User: The target is a carboxypeptidase regulatory-like domain-containing protein from Pirellulaceae.

Target sequence: MLAGCEEAKPGLKGVQGKVTVDGQPAPEGSQVSFNLVGGSYSFTTRTSATGEYSYLPPPQAPLEAGEYEVAVLPPPSQTTTDETGLSIEVKTKGAPKNYGKFSDPKSSGIKATLGGEVITLDIAVET

Starting nanobody, numbered sequentially: QVQLQESGGGLEQPGGSLRLSCATSGVSVTYLDMGWYRQAPGKQRELVATFGTDGRRYYADFVEGRFTISRDNAKNTVYLQMNGLRPEDTAVYYCHAIRSFGEYYVSVHYWGQGTQVTVSS

Predicted starting complex, target first:
Amino acid sequence: MLAGCEEAKPGLKGVQGKVTVDGQPAPEGSQVSFNLVGGSYSFTTRTSATGEYSYLPPPQAPLEAGEYEVAVLPPPSQTTTDETGLSIEVKTKGAPKNYGKFSDPKSSGIKATLGGEVITLDIAVET
Amino acid sequence: QVQLQESGGGLEQPGGSLRLSCATSGVSVTYLDMGWYRQAPGKQRELVATFGTDGRRYYADFVEGRFTISRDNAKNTVYLQMNGLRPEDTAVYYCHAIRSFGEYYVSVHYWGQGTQVTVSS
């Protein structure tokens, strides 16, 4: 059996989709963060060269079910851990850009309910 | 499941000291980038100190040498020793952990519930 031959299974959890910025695929490495409402858990994944992202929970860190607020940030300018320790770098040397309201989970207007079957969430960022 | 439990907060006078503890379960602290953040009312959460998996330590400029982060691997606990406390250090202090999975290109973040530090004026 080849690795990576996977179909959606009952109870499989995760999220996938595509991010665009002003109608174009998000830059490779753009950060997509999912922040559990009312919880102490979040995760961040990165877009591919085509703006696609996927999150399949690592076996060591199962997905916590619930409502999530989503934010999108541009790729970090270097590998530093700043204010939150997340891969979402809103404050790096060199004054990096962000995507305005879309870079704050509380203001982005983007929400997802995770913990059921894998969902597709396409995100359109406007700058 | 990774869980973080802070303790050691309380009320102090200026110039006093507190030691915050973050007891960690569900994974060895040696696999985590650990940190302390704080949030005062009406302010954004801000980084105080980090202890990386490689043992590197970082402190925010406002710490000015007054705080020390440390890790006790045998107790699976991270500490923040806070000396020379000032009224502006008044905040809820949060323990934070990042578990990175390079082969998955993801980071998972865990937060404690916070412990209140109050420094009277």

Expert: All structures here are computer models, and every effect on binding is predicted from them rather than measured.

User: The first mutant combines R99W, S107D and H109Y in the binder's CDR3. Arg99 rests against target Gln60, while the backbones of Ser107 and His109 hydrogen-bond to those of target Thr44 and Ser42. What happens?

Expert: Predicted affinity is much higher, and this becomes the baseline. The pose shifts but keeps both backbone bonds. Trp99 covers target Gln60 and Ala61, and Tyr109 lies against Ser42 and Thr44. The larger rings may bury more surface, though no single edit can be credited.

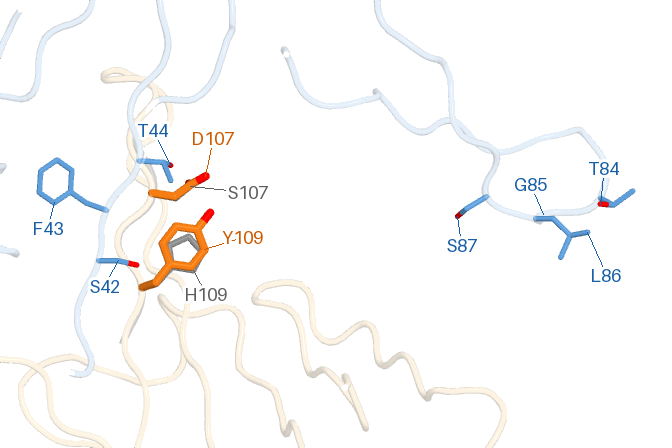
H109Y and S107D near target Ser42, Phe43 and Thr44, with old side chains gray, new ones orange and target residues blue. Throughout, dashed lines are the polar contacts of just the one model drawn; only those that persist from model to model count as bonds in the text.

User: What about Y105G? Tyr105 leans on target Arg46.

Expert: Predicted affinity is essentially unchanged, so Tyr105 stays. Glycine only grazes target Thr44, Thr45 and Arg46, suggesting that the ring contributes little.

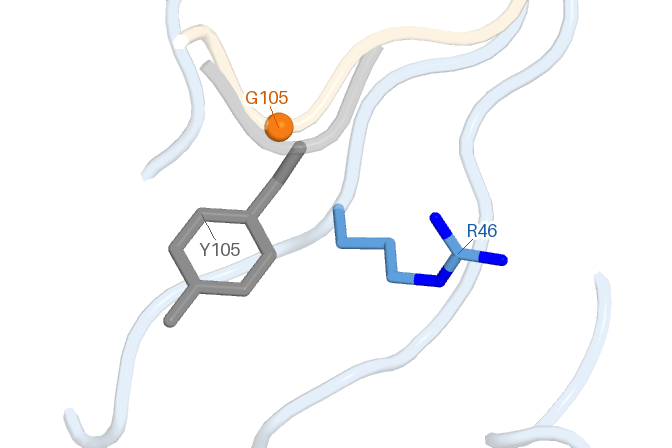
Y105G beside target Arg46.

User: And W99H, Y105E and Y109N together? The old rings touch target Gln60 and Ala61, Arg46, and Ser42 and Thr44, respectively.

Expert: They are predicted to destabilize the complex greatly and are dropped. Glu105 makes a backbone hydrogen bond with target Thr45, but His99 hardly reaches Gln60, and Asn109 keeps Ser42 while losing Thr44. Reduced aromatic coverage is a plausible cause.

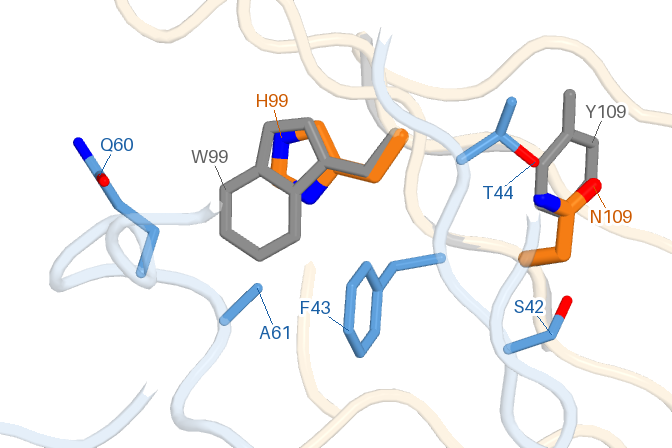
Y109N and W99H with target Ser42, Thr44, Gln60 and Ala61.

User: How do Y104R, D107N and Y110G fare? Tyr104 has no steady partner, Asp107 pairs with target Thr44's backbone, and Tyr110 sits against target Tyr41.

Expert: The set is computed to be strongly unfavorable. The nanobody docks differently, with Arg104 forming a salt bridge to target Glu52, Asn107 meeting Leu56, and Gly110 lacking a lasting contact. The new charge pair apparently cannot replace the original arrangement.

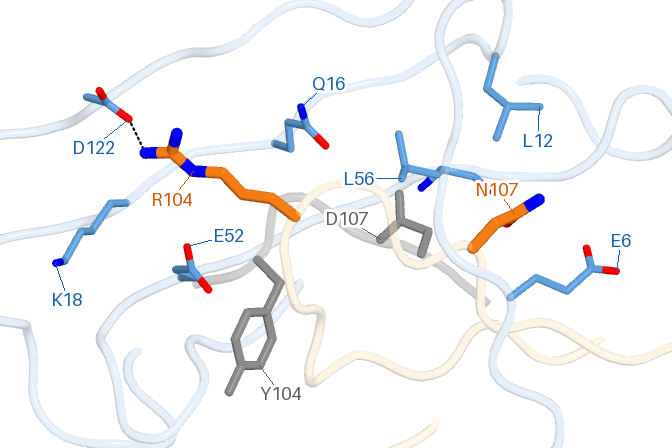
D107N and Y104R near target Glu52 and Leu56, with the old binder laid onto the new pose.

User: What does F101L do? Phe101 contacts target Pro58 and Ala61.

Expert: It is predicted to stabilize the complex and joins the baseline. Leu101 meets target Tyr55 instead, and binder Val106 gains Phe43 and Thr45, although Tyr109 loses Thr44 and Trp111 loses a hydrogen bond to Ser40. A nonaromatic hydrophobic side chain may let the loop settle better.

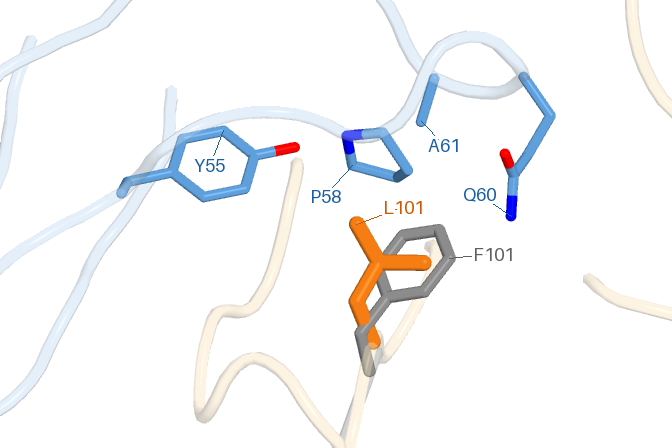
F101L among target Tyr55, Pro58, Gln60 and Ala61.

User: What about G52Y in CDR2, where the glycine has no consistent target contact?

Expert: The edit is computed to be neutral and is not kept. Tyrosine finds no steady partner either.

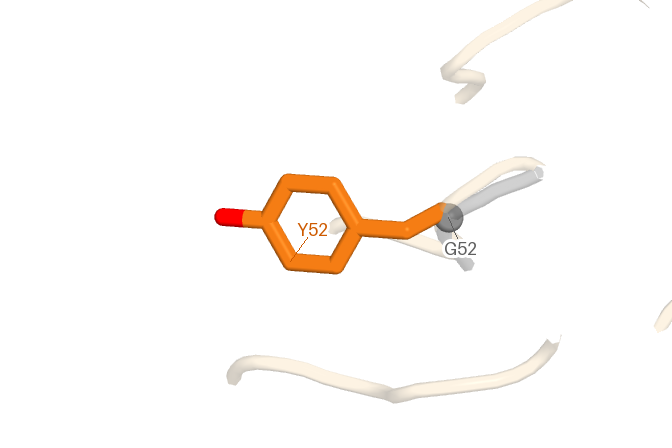
G52Y, with no target residue close enough to draw.

User: And Y31E in CDR1? Tyr31 also lacks a regular contact.

Expert: Predicted affinity stays about level, as Glu31 likewise remains off the interface. The baseline keeps Tyr31.

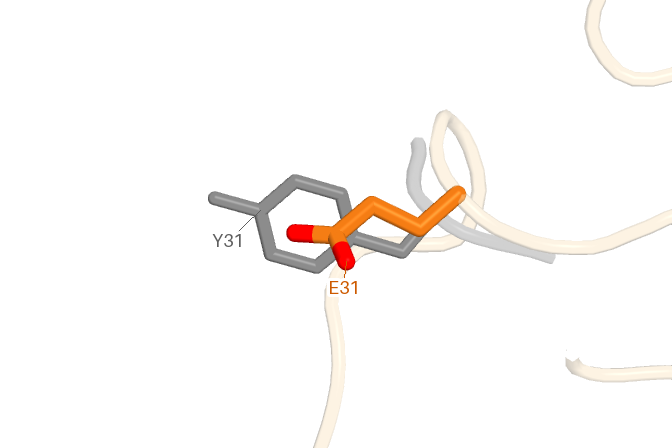
Y31E, with no target residue in drawing range.

User: Val106 nestles against target Phe43, Thr45 and Tyr55. How does V106T do?

Expert: Predicted affinity is far lower, and the mutant cannot be placed reliably on the target. Threonine has nearly valine's shape, so the likely problem is putting a hydroxyl against a largely aromatic patch.

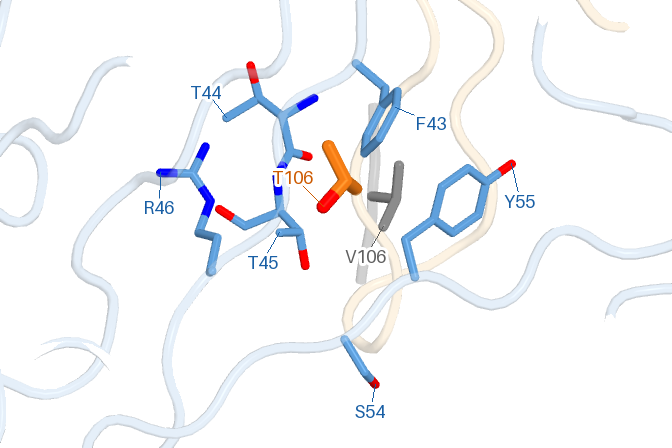
V106T laid onto the earlier pose, near target Phe43, Thr45 and Tyr55.

User: Next come Y104D, Y109F and Y110A. In this baseline Tyr104 touches target Tyr55 and Pro58, Tyr109 pairs with Ser42, and Tyr110 touches Tyr41.

Expert: The combination is computed to be highly unfavorable, with no dependable binding mode. Removing two contacting rings could explain it, but the edits are not separated here.

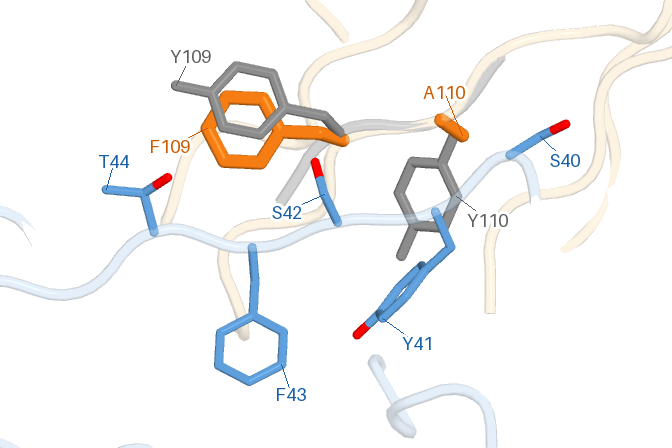
Y109F and Y110A laid onto the earlier pose, near target Tyr41 and Ser42.

User: What of Y104F, V106G and Y109Q? Tyr104 meets target Tyr55 and Pro58, Val106 meets Phe43, Thr45 and Tyr55, and Tyr109 meets Ser42.

Expert: These are predicted to destabilize the complex severely, leaving its geometry uncertain. Given the threonine result, losing Val106 is a reasonable suspect, though the other edits may contribute.

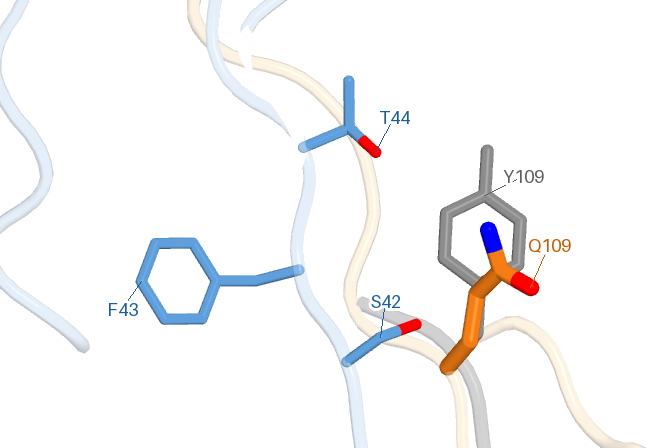
Y109Q beside target Ser42, Phe43 and Thr44.

User: What does Y110E do alone, replacing the ring against target Tyr41?

Expert: Predicted affinity falls sharply, and no trustworthy pose emerges. A charged carboxylate is probably a poor substitute for ring-to-ring packing. This fits the earlier losses in mutants carrying glycine or alanine here.

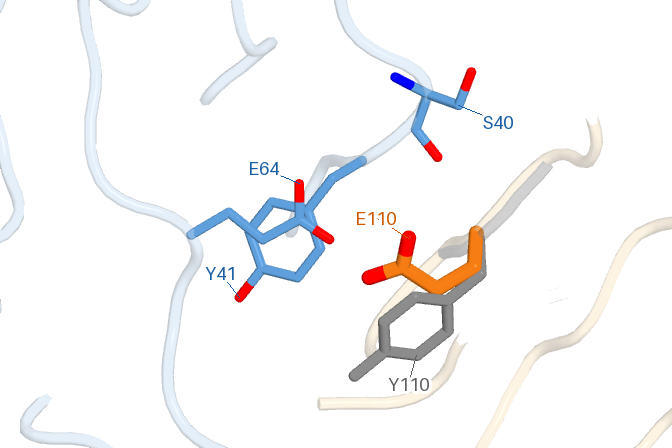
Y110E laid onto the earlier pose, near target Ser40, Tyr41 and Glu64.

User: And D107A, Y109F and Y110Q? The old residues engage target Thr44, Ser42 and Tyr41, respectively.

Expert: This mutant is also computed to be very unfavorable, and its placement is unresolved. Every mutant lacking Tyr110 so far has lost heavily, making that edit the likeliest cause.

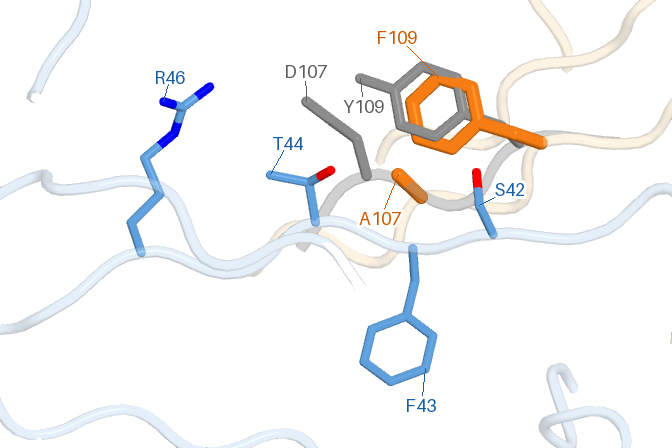
Y109F and D107A laid onto the earlier pose, near target Ser42, Thr44 and Arg46.

User: How about W99R, Y105G and D107S? Trp99 covers target Gln60 and Ala61, Tyr105 now just brushes Thr44 through Arg46, and Asp107 pairs with Thr44.

Expert: Predicted affinity is much lower. Arg99 retains only target Ala61, Gly105 brushes the same residues, and Ser107 keeps the backbone bond. Since Y105G was neutral earlier, Trp99, Asp107 or both probably matter, although the modest contact changes hardly explain so large a drop.

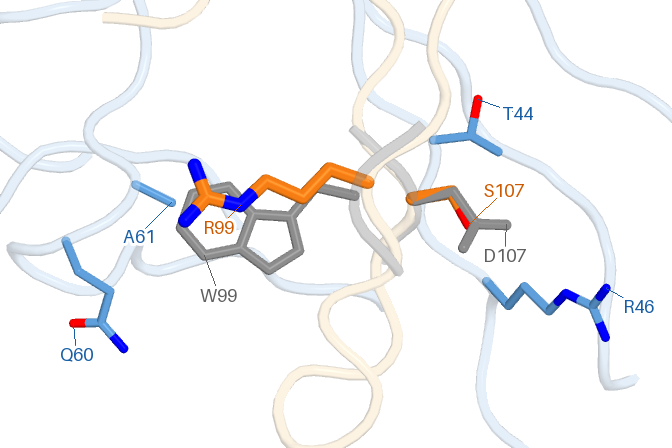
D107S and W99R with target Thr44, Arg46, Gln60 and Ala61.

User: Val108 lies against target Tyr41. What happens with V108S?

Expert: It is predicted to destabilize the complex substantially, and no clear docking arrangement remains. Serine is smaller, more polar and less inclined to form a strand, so both packing and backbone pairing may suffer.

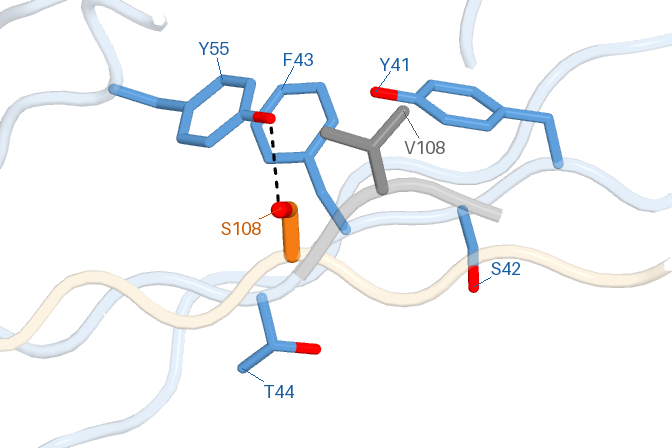
V108S near target Tyr41, Phe43 and Tyr55.

User: What about Y109F by itself? Tyr109 pairs with target Ser42's backbone and also packs against that residue.

Expert: Predicted affinity hardly moves, and Tyr109 stays. Phe109 keeps the backbone bond without the packing, so the hydroxyl seems dispensable. That points to the accompanying edits in the two earlier mutants containing Y109F.

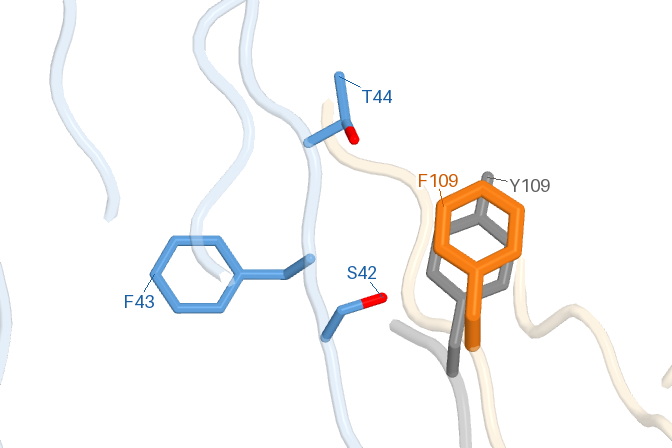
Y109F beside target Ser42, Phe43 and Thr44.

User: And L101M, Y104F and Y105N? Leu101 touches target Tyr55, Tyr104 touches Tyr55 and Pro58, and Tyr105 skims Thr44 through Arg46.

Expert: The trio is computed to be favorable and becomes the baseline. Met101 meets target Ala61, Phe104 keeps Pro58, and binder Val106 loses Thr45. Asn105 hydrogen-bonds to Thr45, through both backbone and side chain, and to Arg46's backbone. Its short amide may suit this polar spot, though its share of the gain is not isolated.

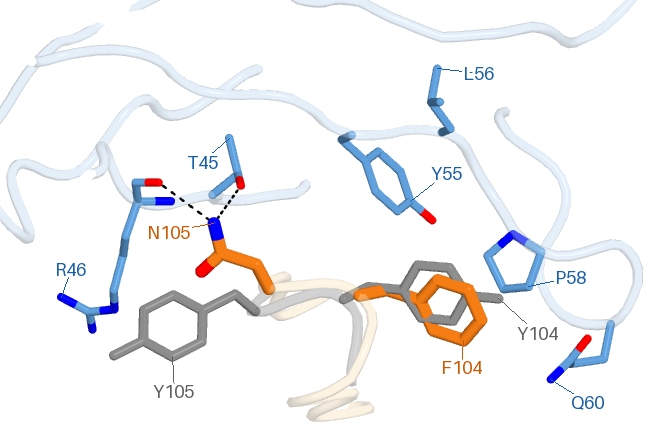
Y104F and Y105N near target Thr45, Arg46, Tyr55 and Pro58.

User: What do W99F, F104Y and N105Q do? Trp99 contacts target Gln60 and Ala61, Phe104 contacts Pro58, and Asn105 bonds to Thr45 and Arg46.

Expert: Predicted affinity drops steeply. Phe99 and Tyr104 keep the same partners, but Gln105 retains only the backbone bond with target Thr45. The longer amide may miss asparagine's geometry, and the smaller ring at 99 may also cost something.

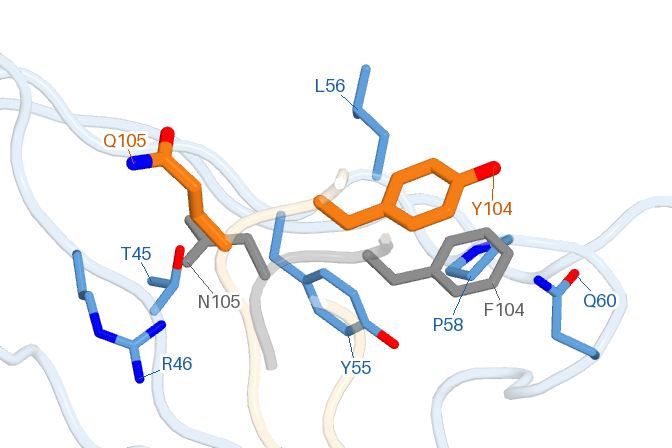
N105Q and F104Y near target Thr45, Arg46, Tyr55 and Pro58.

User: How does V106M fare? Val106 currently touches target Phe43 and Tyr55.

Expert: It is computed to be unfavorable, though less drastically than threonine was on an earlier baseline. Met106 keeps target Tyr55 and reaches Pro58, while Phe43 now meets binder Val108 instead. The site seems to prefer a compact side chain as well as a nonpolar one.

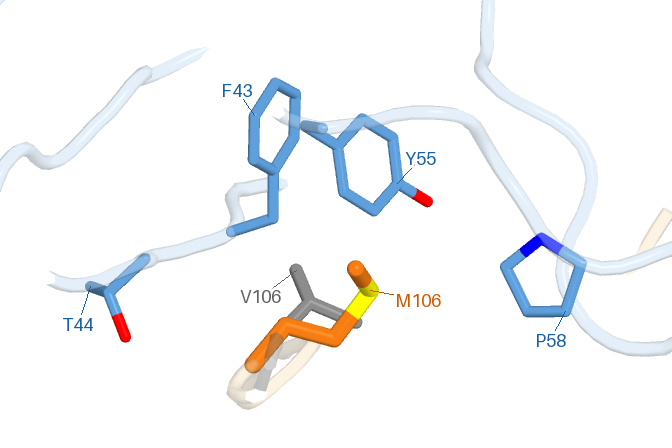
V106M among target Phe43, Tyr55 and Pro58.

User: Which design is best overall, and what does this target want?

Expert: The best carries R99W, F101M, Y104F, Y105N, S107D and H109Y. Its predicted affinity is far above the starting nanobody's, and its interface is modelled with confidence.

Final sequence: QVQLQESGGGLEQPGGSLRLSCATSGVSVTYLDMGWYRQAPGKQRELVATFGTDGRRYYADFVEGRFTISRDNAKNTVYLQMNGLRPEDTAVYYCHAIWSMGEFNVDVYYWGQGTQVTVSS

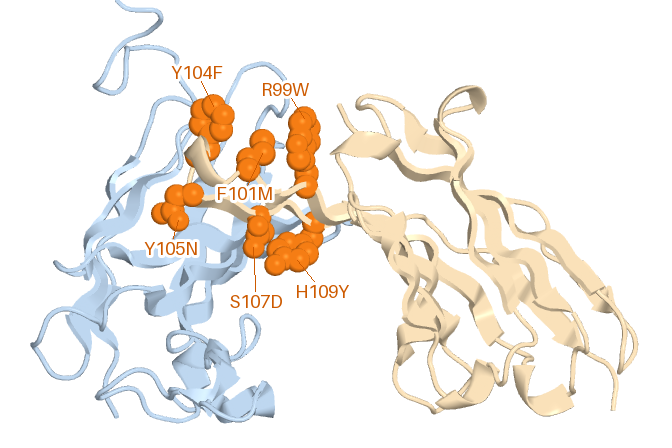
The whole final complex, with the target pale blue, the binder pale orange and side chains that differ from the start as orange spheres.

The predictions favor a CDR3 that runs along the target's strand, with the backbones of binder Asp107, Tyr109 and framework Trp111 bonding to target Thr44, Ser42 and Ser40. Between those bonds they favor nonpolar packing: a compact Val106 against target Phe43 and Tyr55, and Val108 and aromatic Tyr110 against Tyr41. Position 109 accepts either tyrosine or phenylalanine.

With less certainty, because these edits came in groups, they favor Trp99, Met101 and Phe104 over the target's Pro58 to Ala61 loop, and the short amide of Asn105 at target Thr45 and Arg46.

They disfavor polar replacements at binder positions 106, 108 and 110, a longer side chain at 106, and combinations that give up Trp99. The edits at binder positions 31 and 52, away from the interface, offer no predicted gain.